Designing a minibinder against a glycerol-3-phosphate responsive antiterminator

The target is a glycerol-3-phosphate responsive antiterminator from Atribacteria bacterium, possibly a single domain of the full protein.

Target sequence: MQDLRDCFIEHPIIASIRNDLDFKYALNSKVAALFILHGDIFNIPRIMKECKNRNKLVFLHMDLIKGIGRDKEGIIYLAKKELCNGIVTTKSNLINIAKKEGLIAIQRLFLLDSAALKTGEQLLKHNQPDAVEILPGIAAPYFIEHIYKKLLCPVIAGGLISDKDEIEELFQKGVLAVSTSIKELW

The site combines hydrophobic target residues, including Phe110, Leu112, Pro136, Ile138 and Leu160, with polar and charged ones such as Arg108, Tyr142, Ser162 and Glu166. The binder has 64 residues and faces this surface with its second and third helices.

Starting design: MSEEESEETSWEVIMVKRRLRREIEELKKKGDKDSIIMIYIREYLLRKLDKNPNLVKVIESMLQ

Predicted complex (target, then binder):
């Protein structure tokens, strides 16, 4: 997949995975992509293998990863060992490194004040991530409205999204995909 | 998120709610367009926390 948008045409829900039980459930669901929140040096190879066998994309949460460096060398290792398809991170310096290594790079932004909006705009101009995940999810339409004409960056809404009505409203406001840990929504 | 009930969890909920309410009052004083949406987001976080106190660590991580 070269365009992240193609991934979400039929089912624009991303499973955010907190543990192995949820992981097994997501493997049997319609989601095309998983955000792995519980990744560590021991479980990542298995997670990637199982997802590959099911044609599901693996995005590792670099802010939460254990046993692998949350730095340039960690990104290079993950890419060279083919241990994920991409990353999600708040650490903007990792975005360009990940893209250089051929990984899909998703920038996480917590949109809780106007300074965060200005920072996010500058980060997207500088780093050019493949998508941005806005947290909490209800803030995503505000981000789209504020920067939409300038950057045309695909927006993922994540955080605290708990029902189908929230999801539908977000899609109507231009969100590409929604990430959620709620299994019933996968 | 912690699924366990604890005194620490209750204290964390109290402190996060106090922070959110304080920030809402500060934003009301500014009164600009961006502040209105930032109040709305904080009121949303308060409602989520009221319905599910176990979200306190997730919400706290967003405030950092």

All structures and binding effects here are computed, and none is measured. Each variant is built on and compared with the parent sequence, meaning the best design up to that point. Swaps always refer to binder positions.

The first variant combines Y40E, I41E, K48L and V58S, and is predicted to diminish binding sharply. The model cannot place it reliably on the target, so only the old contacts offer clues. Binder Tyr40 and Ile41 cover target Ile138, with Ile41 also reaching Pro136 and Ala139, while binder Lys48 pairs with target Glu166 and binder Val58 grazes target Leu160. Putting carboxylates on a nonpolar patch and removing a salt bridge could both be costly, but the effects cannot be separated. The starting design remains the parent sequence.

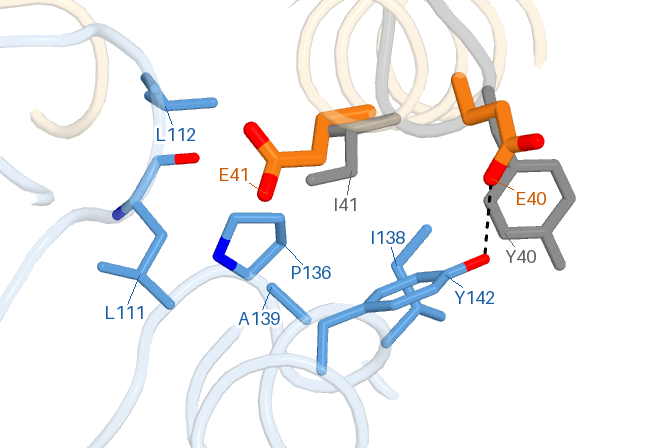
I41E and Y40E near target Pro136, Ile138 and Ala139, with old side chains in gray, new ones in orange and target residues in blue. Only one of the repeated predictions is pictured each time, with dashes for its possible hydrogen bonds; the description keeps to bonds found in a majority of the models.

L55F, in the third helix, leaves predicted binding about the same. Leucine and phenylalanine both rest against target Leu160, so the larger ring seems to fit without adding anything useful. The swap is not kept.

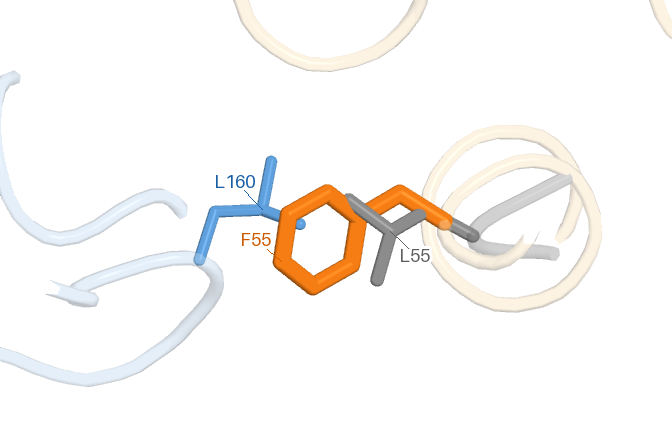
L55F beside target Leu160.

Together, M38L, Y44F, L55A and I59K are predicted to diminish binding greatly. Binder Leu38 extends its reach to target Ser114 and Leu117, but Phe44 lacks the hydroxyl that hydrogen bonds to target Glu166 and the Leu160 backbone. In the third helix, Ala55 only brushes target Leu160 and Lys59 has no lasting contact. The binder shifts, and its Lys48 loses a hydrogen bond to the Leu160 backbone while its Met62 leaves target Pro136. The combined loss of grip around Leu160 is a plausible cause, and the variant is dropped.

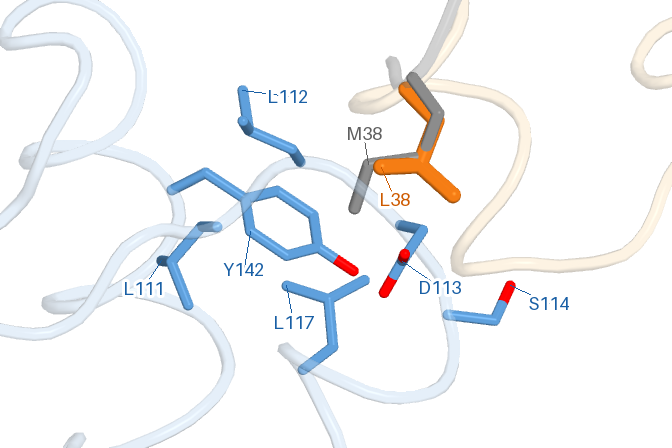
M38L with target Leu112, Asp113, Ser114 and Leu117.

The pair T9A and I37T is predicted to boost binding. Position 9, in the first helix, makes no persistent target contact with either side chain. At position 37, in the second helix, threonine lies against target Tyr142 as isoleucine did. These contacts do not explain the gain, and neither swap can be credited alone. Both enter the parent sequence.

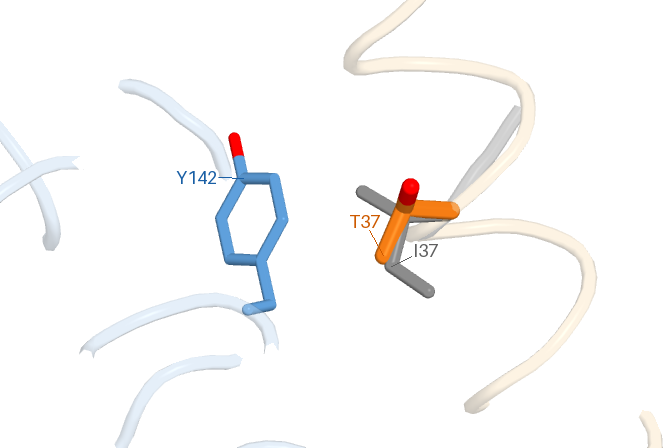
I37T next to target Tyr142.

With Y44N, the prediction is for diminished binding. Binder Tyr44, in the second helix, lies against target Ile138, Leu160 and Glu166 and hydrogen bonds to Glu166 and the Leu160 backbone. Asparagine keeps only the Ile138 contact, probably because it is too short to span the distance. Nearby, binder Tyr40 comes away from Ile138 and binder Lys48 loses its hydrogen bond to target Ser162. Tyrosine stays.

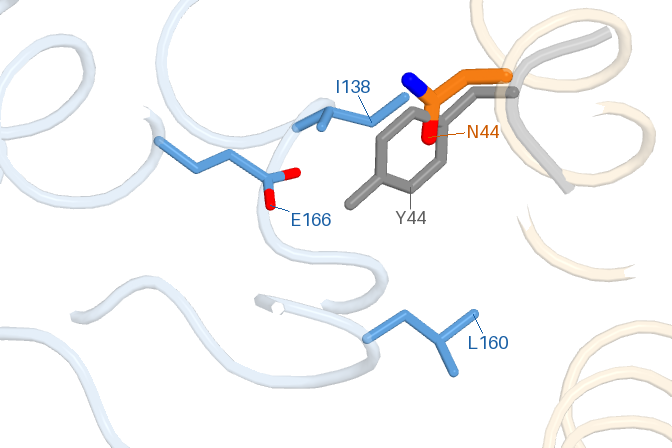
Y44N among target Ile138, Leu160 and Glu166.

A variant carrying R42L and K48H is predicted to diminish binding substantially. Binder Leu42 trades a hydrogen bond with the target Leu112 backbone for simple contact with that residue. Binder His48 touches target Leu160 but gives up lysine's hydrogen bonds to the Leu160 backbone and Ser162, along with the salt bridge to Glu166. Binder Tyr44 also loses some contact with Glu166. A shorter, mostly neutral histidine looks like a poor substitute for a long, charged lysine, though the two swaps are not separated here. Neither is retained.

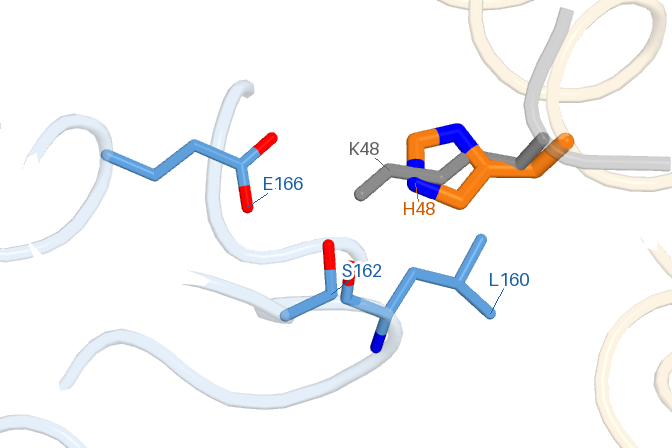
K48H with target Leu160, Ser162 and Glu166.

M38F on its own is predicted to boost binding. In the parent sequence, this second-helix methionine touches target Leu112, Asp113 and Tyr142. Phenylalanine preserves those contacts and adds target Leu111 and Ser114. The broad, rigid ring probably fills the space between the target loop and Tyr142 more completely than a slender, flexible chain. Phe38 is carried forward.

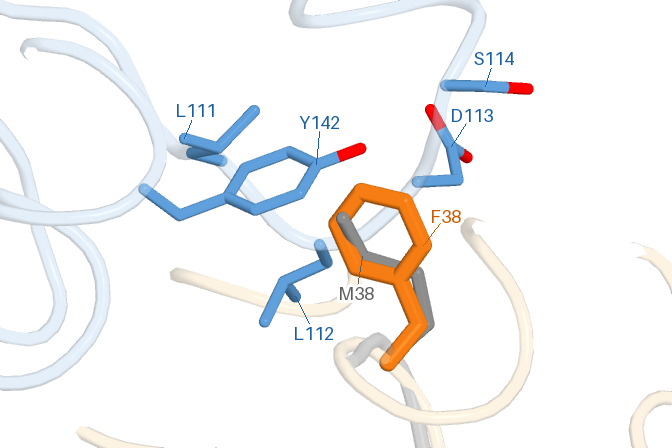
M38F with target Leu111, Leu112, Asp113, Ser114 and Tyr142.

For R42H, predicted binding is essentially unchanged. Binder Arg42 donates a hydrogen bond to the backbone of target Leu112, whereas histidine simply leans on that residue. The hydrogen bond thus appears replaceable, which points suspicion toward K48H in the earlier pair, although leucine at position 42 remains untested alone. The parent sequence keeps arginine.

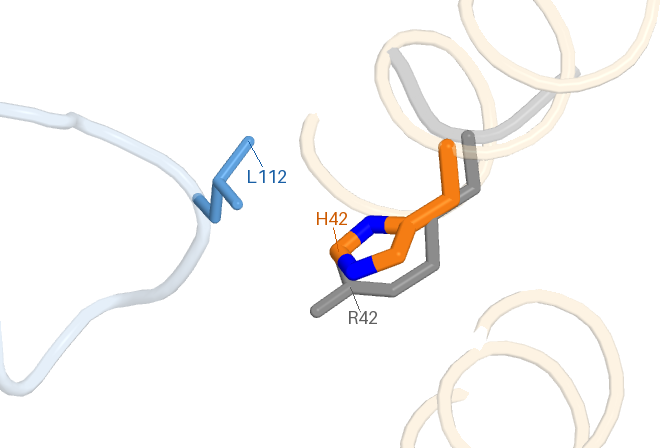
R42H beside target Leu112.

The swap Y44M is predicted to diminish binding. Methionine still meets target Ile138 but loses tyrosine's contacts and hydrogen bonds with Leu160 and Glu166. Binder Lys48 and Val58 settle against Leu160, apparently without making up the difference. Since both a short polar chain and a longer nonpolar one fall behind, position 44 seems to need reach together with a hydrogen bond donor. The swap is discarded.

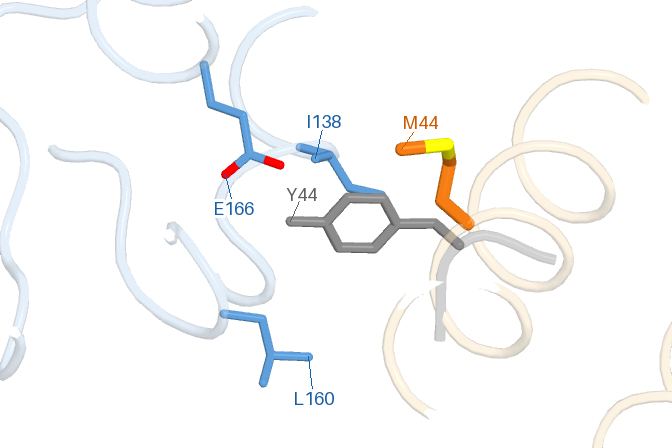
Y44M among target Ile138, Leu160 and Glu166.

Combining T37Y with Y44R gives a large predicted drop in binding. Binder Tyr37 keeps the contact with target Tyr142, adds Ala139 and hydrogen bonds to the Ile138 backbone. Binder Arg44 stays on Ile138 and forms a salt bridge with target Glu166, but leaves Leu160, which binder Lys48 and Val58 now touch. The new interactions look favorable, so the contacts do not account for a loss this large, and either swap could be responsible. The parent sequence is unchanged.

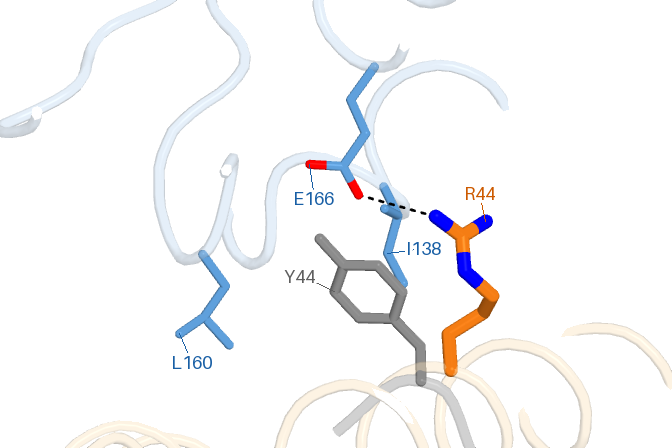
Y44R with target Ile138, Leu160 and Glu166.

F38Y, Y40E, R42Q and M62E, made together, are predicted to diminish binding severely. No dependable bound arrangement emerges. In the parent sequence, binder Met62 sits in a nonpolar patch formed by target Phe110, Leu135, Pro136, Gly159 and Leu160, and binder Tyr40 covers target Ile138. Glutamate at either place would probably be hard to shield from water without a compensating charge. The changes at positions 38 and 42, beside the target's Leu112 loop, may also contribute. None is kept.

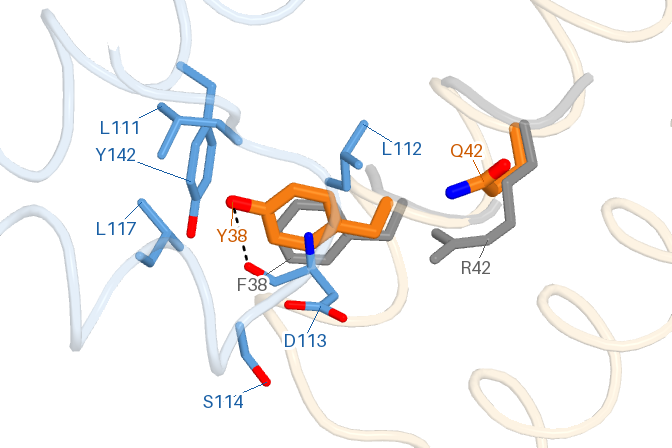
F38Y and R42Q near target Leu111, Leu112, Asp113, Ser114 and Tyr142.

The set T37L, Y40V, K48D and M62W is predicted to diminish binding heavily. Again the model finds no trustworthy placement. Binder Asp48 would bring a negative charge toward target Glu166, and Trp62 may be too bulky for the space methionine occupies. Valine at position 40 offers less surface to target Ile138, and leucine at position 37 changes the shape facing target Tyr142. These remain possible causes only, and the variant is set aside.

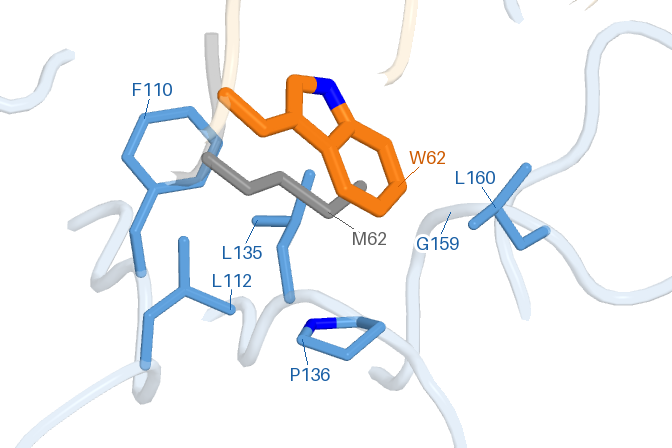
M62W among target Phe110, Leu112, Leu135, Pro136, Gly159 and Leu160.

A variant with Y40F, R42S, I59V and S61E is predicted to diminish binding. Binder Phe40 stays on target Ile138 and Val59 on target Leu160, which also gains contact with binder Leu45, Lys48 and Val58. In the third helix, Ser61 only skims target Phe110, whereas Glu61 lies against it and forms a salt bridge with target Arg108. Binder Ser42, however, has no stable contact, unlike arginine or histidine. That vacancy may outweigh the additions, though no swap is isolated. The parent sequence stands.

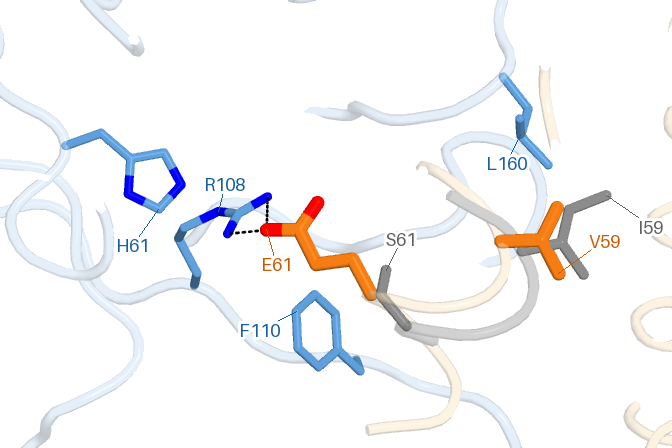
S61E and I59V with target His61, Arg108, Phe110 and Leu160.

Pairing K33S with S61E neither boosts nor diminishes predicted binding appreciably. Position 33 lies in a binder loop and stays clear of the target. Binder Glu61 again reaches target Arg108 and Phe110, and binder Lys48 gains contact with target Leu160. The salt bridge may be worth little because both partners give up favorable interactions with water to form it. The result also suggests that the previous variant's loss comes from its other swaps. This pair is not adopted.

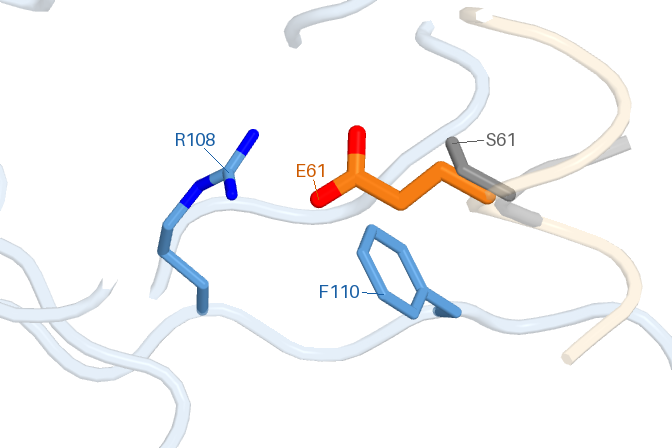
S61E with target Arg108 and Phe110.

K48F is predicted to diminish binding. The ring spreads over target Leu160, Ile161 and Ser162, but cannot reproduce lysine's hydrogen bonds or its salt bridge with Glu166. Although binder Val58 gains contact with Leu160, binder Tyr44 and Leu55 no longer nestle against it, and binder Leu63 leaves target Leu112. This single swap supports the view that the charged tip of Lys48 matters more than added nonpolar surface. Lysine is retained.

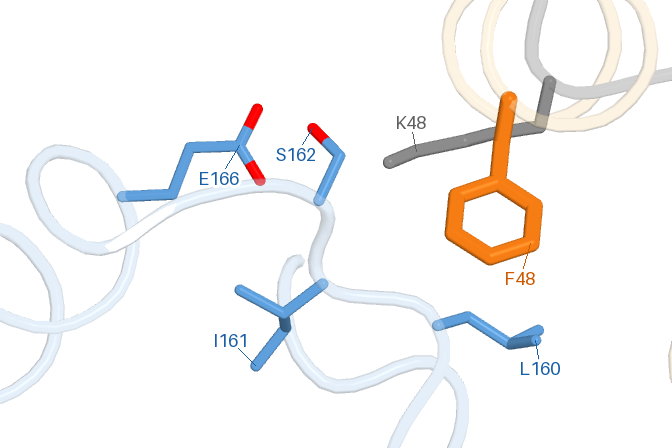
K48F with target Leu160, Ile161, Ser162 and Glu166.

Diminished binding is the prediction for M62Q. Glutamine is close to methionine in length, yet it holds only target Phe110 and Pro136, losing Leu135, Gly159 and Leu160. Its polar amide is probably ill suited to this hydrophobic patch, so the parent sequence keeps methionine.

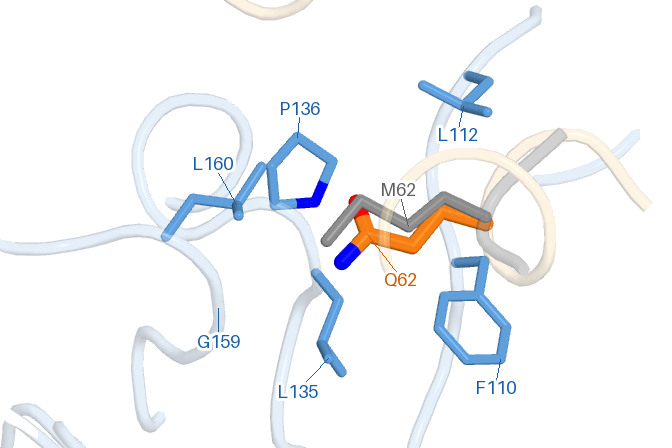
M62Q with target Phe110, Leu112, Leu135, Pro136, Gly159 and Leu160.

The combination of Y44H, L45M, S61E and M62I is predicted to boost binding. Binder His44 gives up target Leu160 but keeps the Ile138 contact and the hydrogen bond to Glu166, the bond that asparagine and methionine lacked. Binder Met45 extends from target Pro136 to Leu112 and Leu160. Binder Ile62 exchanges target Gly159 for Leu112 while holding the rest of its patch, and Glu61 again meets target Arg108 and Phe110. Elsewhere, binder Lys48 and Val58 close onto Leu160, while binder Leu63 leaves Leu112. Fuller filling of the hydrophobic center is a reasonable explanation, particularly as S61E made little difference alongside K33S, but no swap can claim the gain alone. All four join the parent sequence.

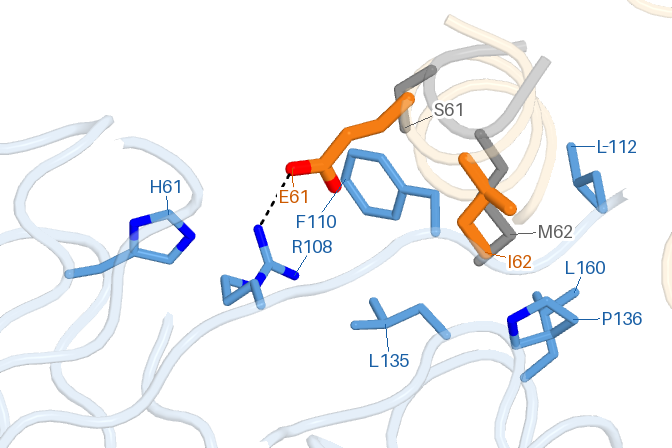
M62I and S61E with target Arg108, Phe110, Leu112, Leu135, Pro136 and Leu160.

V58M has no clear effect on predicted binding. Binder Val58, in the third helix, already touches target Leu160, and methionine adds Gly159. The extra length seems to be tolerated without benefit, so valine stays.

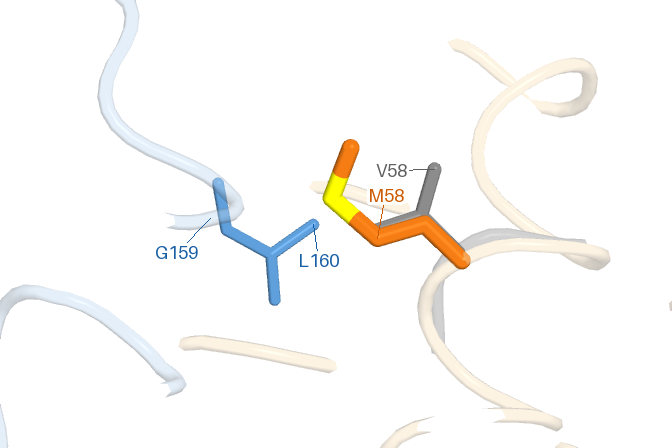
V58M beside target Gly159 and Leu160.

The best design overall carries T9A, I37T, M38F, Y44H, L45M, S61E and M62I. It is predicted to bind far better than the starting design, and its interface is modelled with confidence.

Final design: MSEEESEEASWEVIMVKRRLRREIEELKKKGDKDSITFIYIREHMLRKLDKNPNLVKVIEEILQ

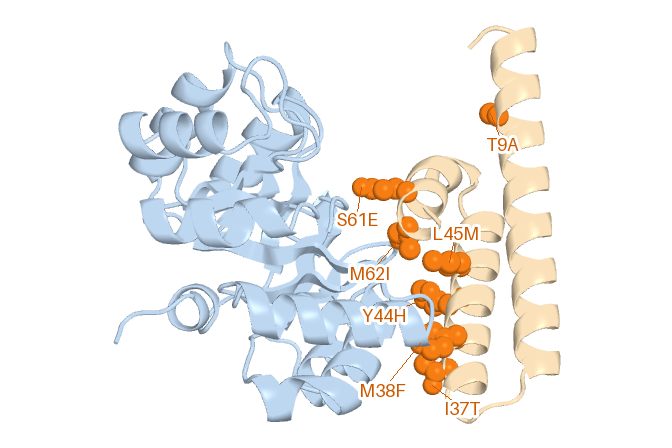
The whole final complex, with the target in pale blue, the binder in pale orange and side chains that differ from the start as orange spheres.

The predictions favor a binder that covers the target's hydrophobic center with nonpolar side chains. Binder Ile41, Met45 and Ile62 do this around target Pro136, with methionine also serving at position 62. Binder Leu55, Val58 and Ile59 surround target Leu160, where more bulk at position 55 or 58 brings no clear gain. At one end, phenylalanine is preferred over methionine at binder position 38, against the target's Leu112 loop and Tyr142. Binder Asp34 and Thr37 also meet Tyr142, Tyr40 covers target Ile138, and either arginine or histidine at position 42 can engage target Leu112.

At the other end, the predictions favor lysine at binder position 48 to engage target Glu166, Ser162 and the Leu160 backbone. Position 44 does best with tyrosine or histidine, rings that can touch target Ile138 while hydrogen bonding to Glu166. The salt bridge from binder Glu61 to target Arg108 appears optional. The changes to avoid are replacing Lys48, losing the Glu166 hydrogen bond at position 44 and making position 62 polar. Acidic residues facing the hydrophobic center also look unfavorable, though that evidence comes only from variants with several swaps.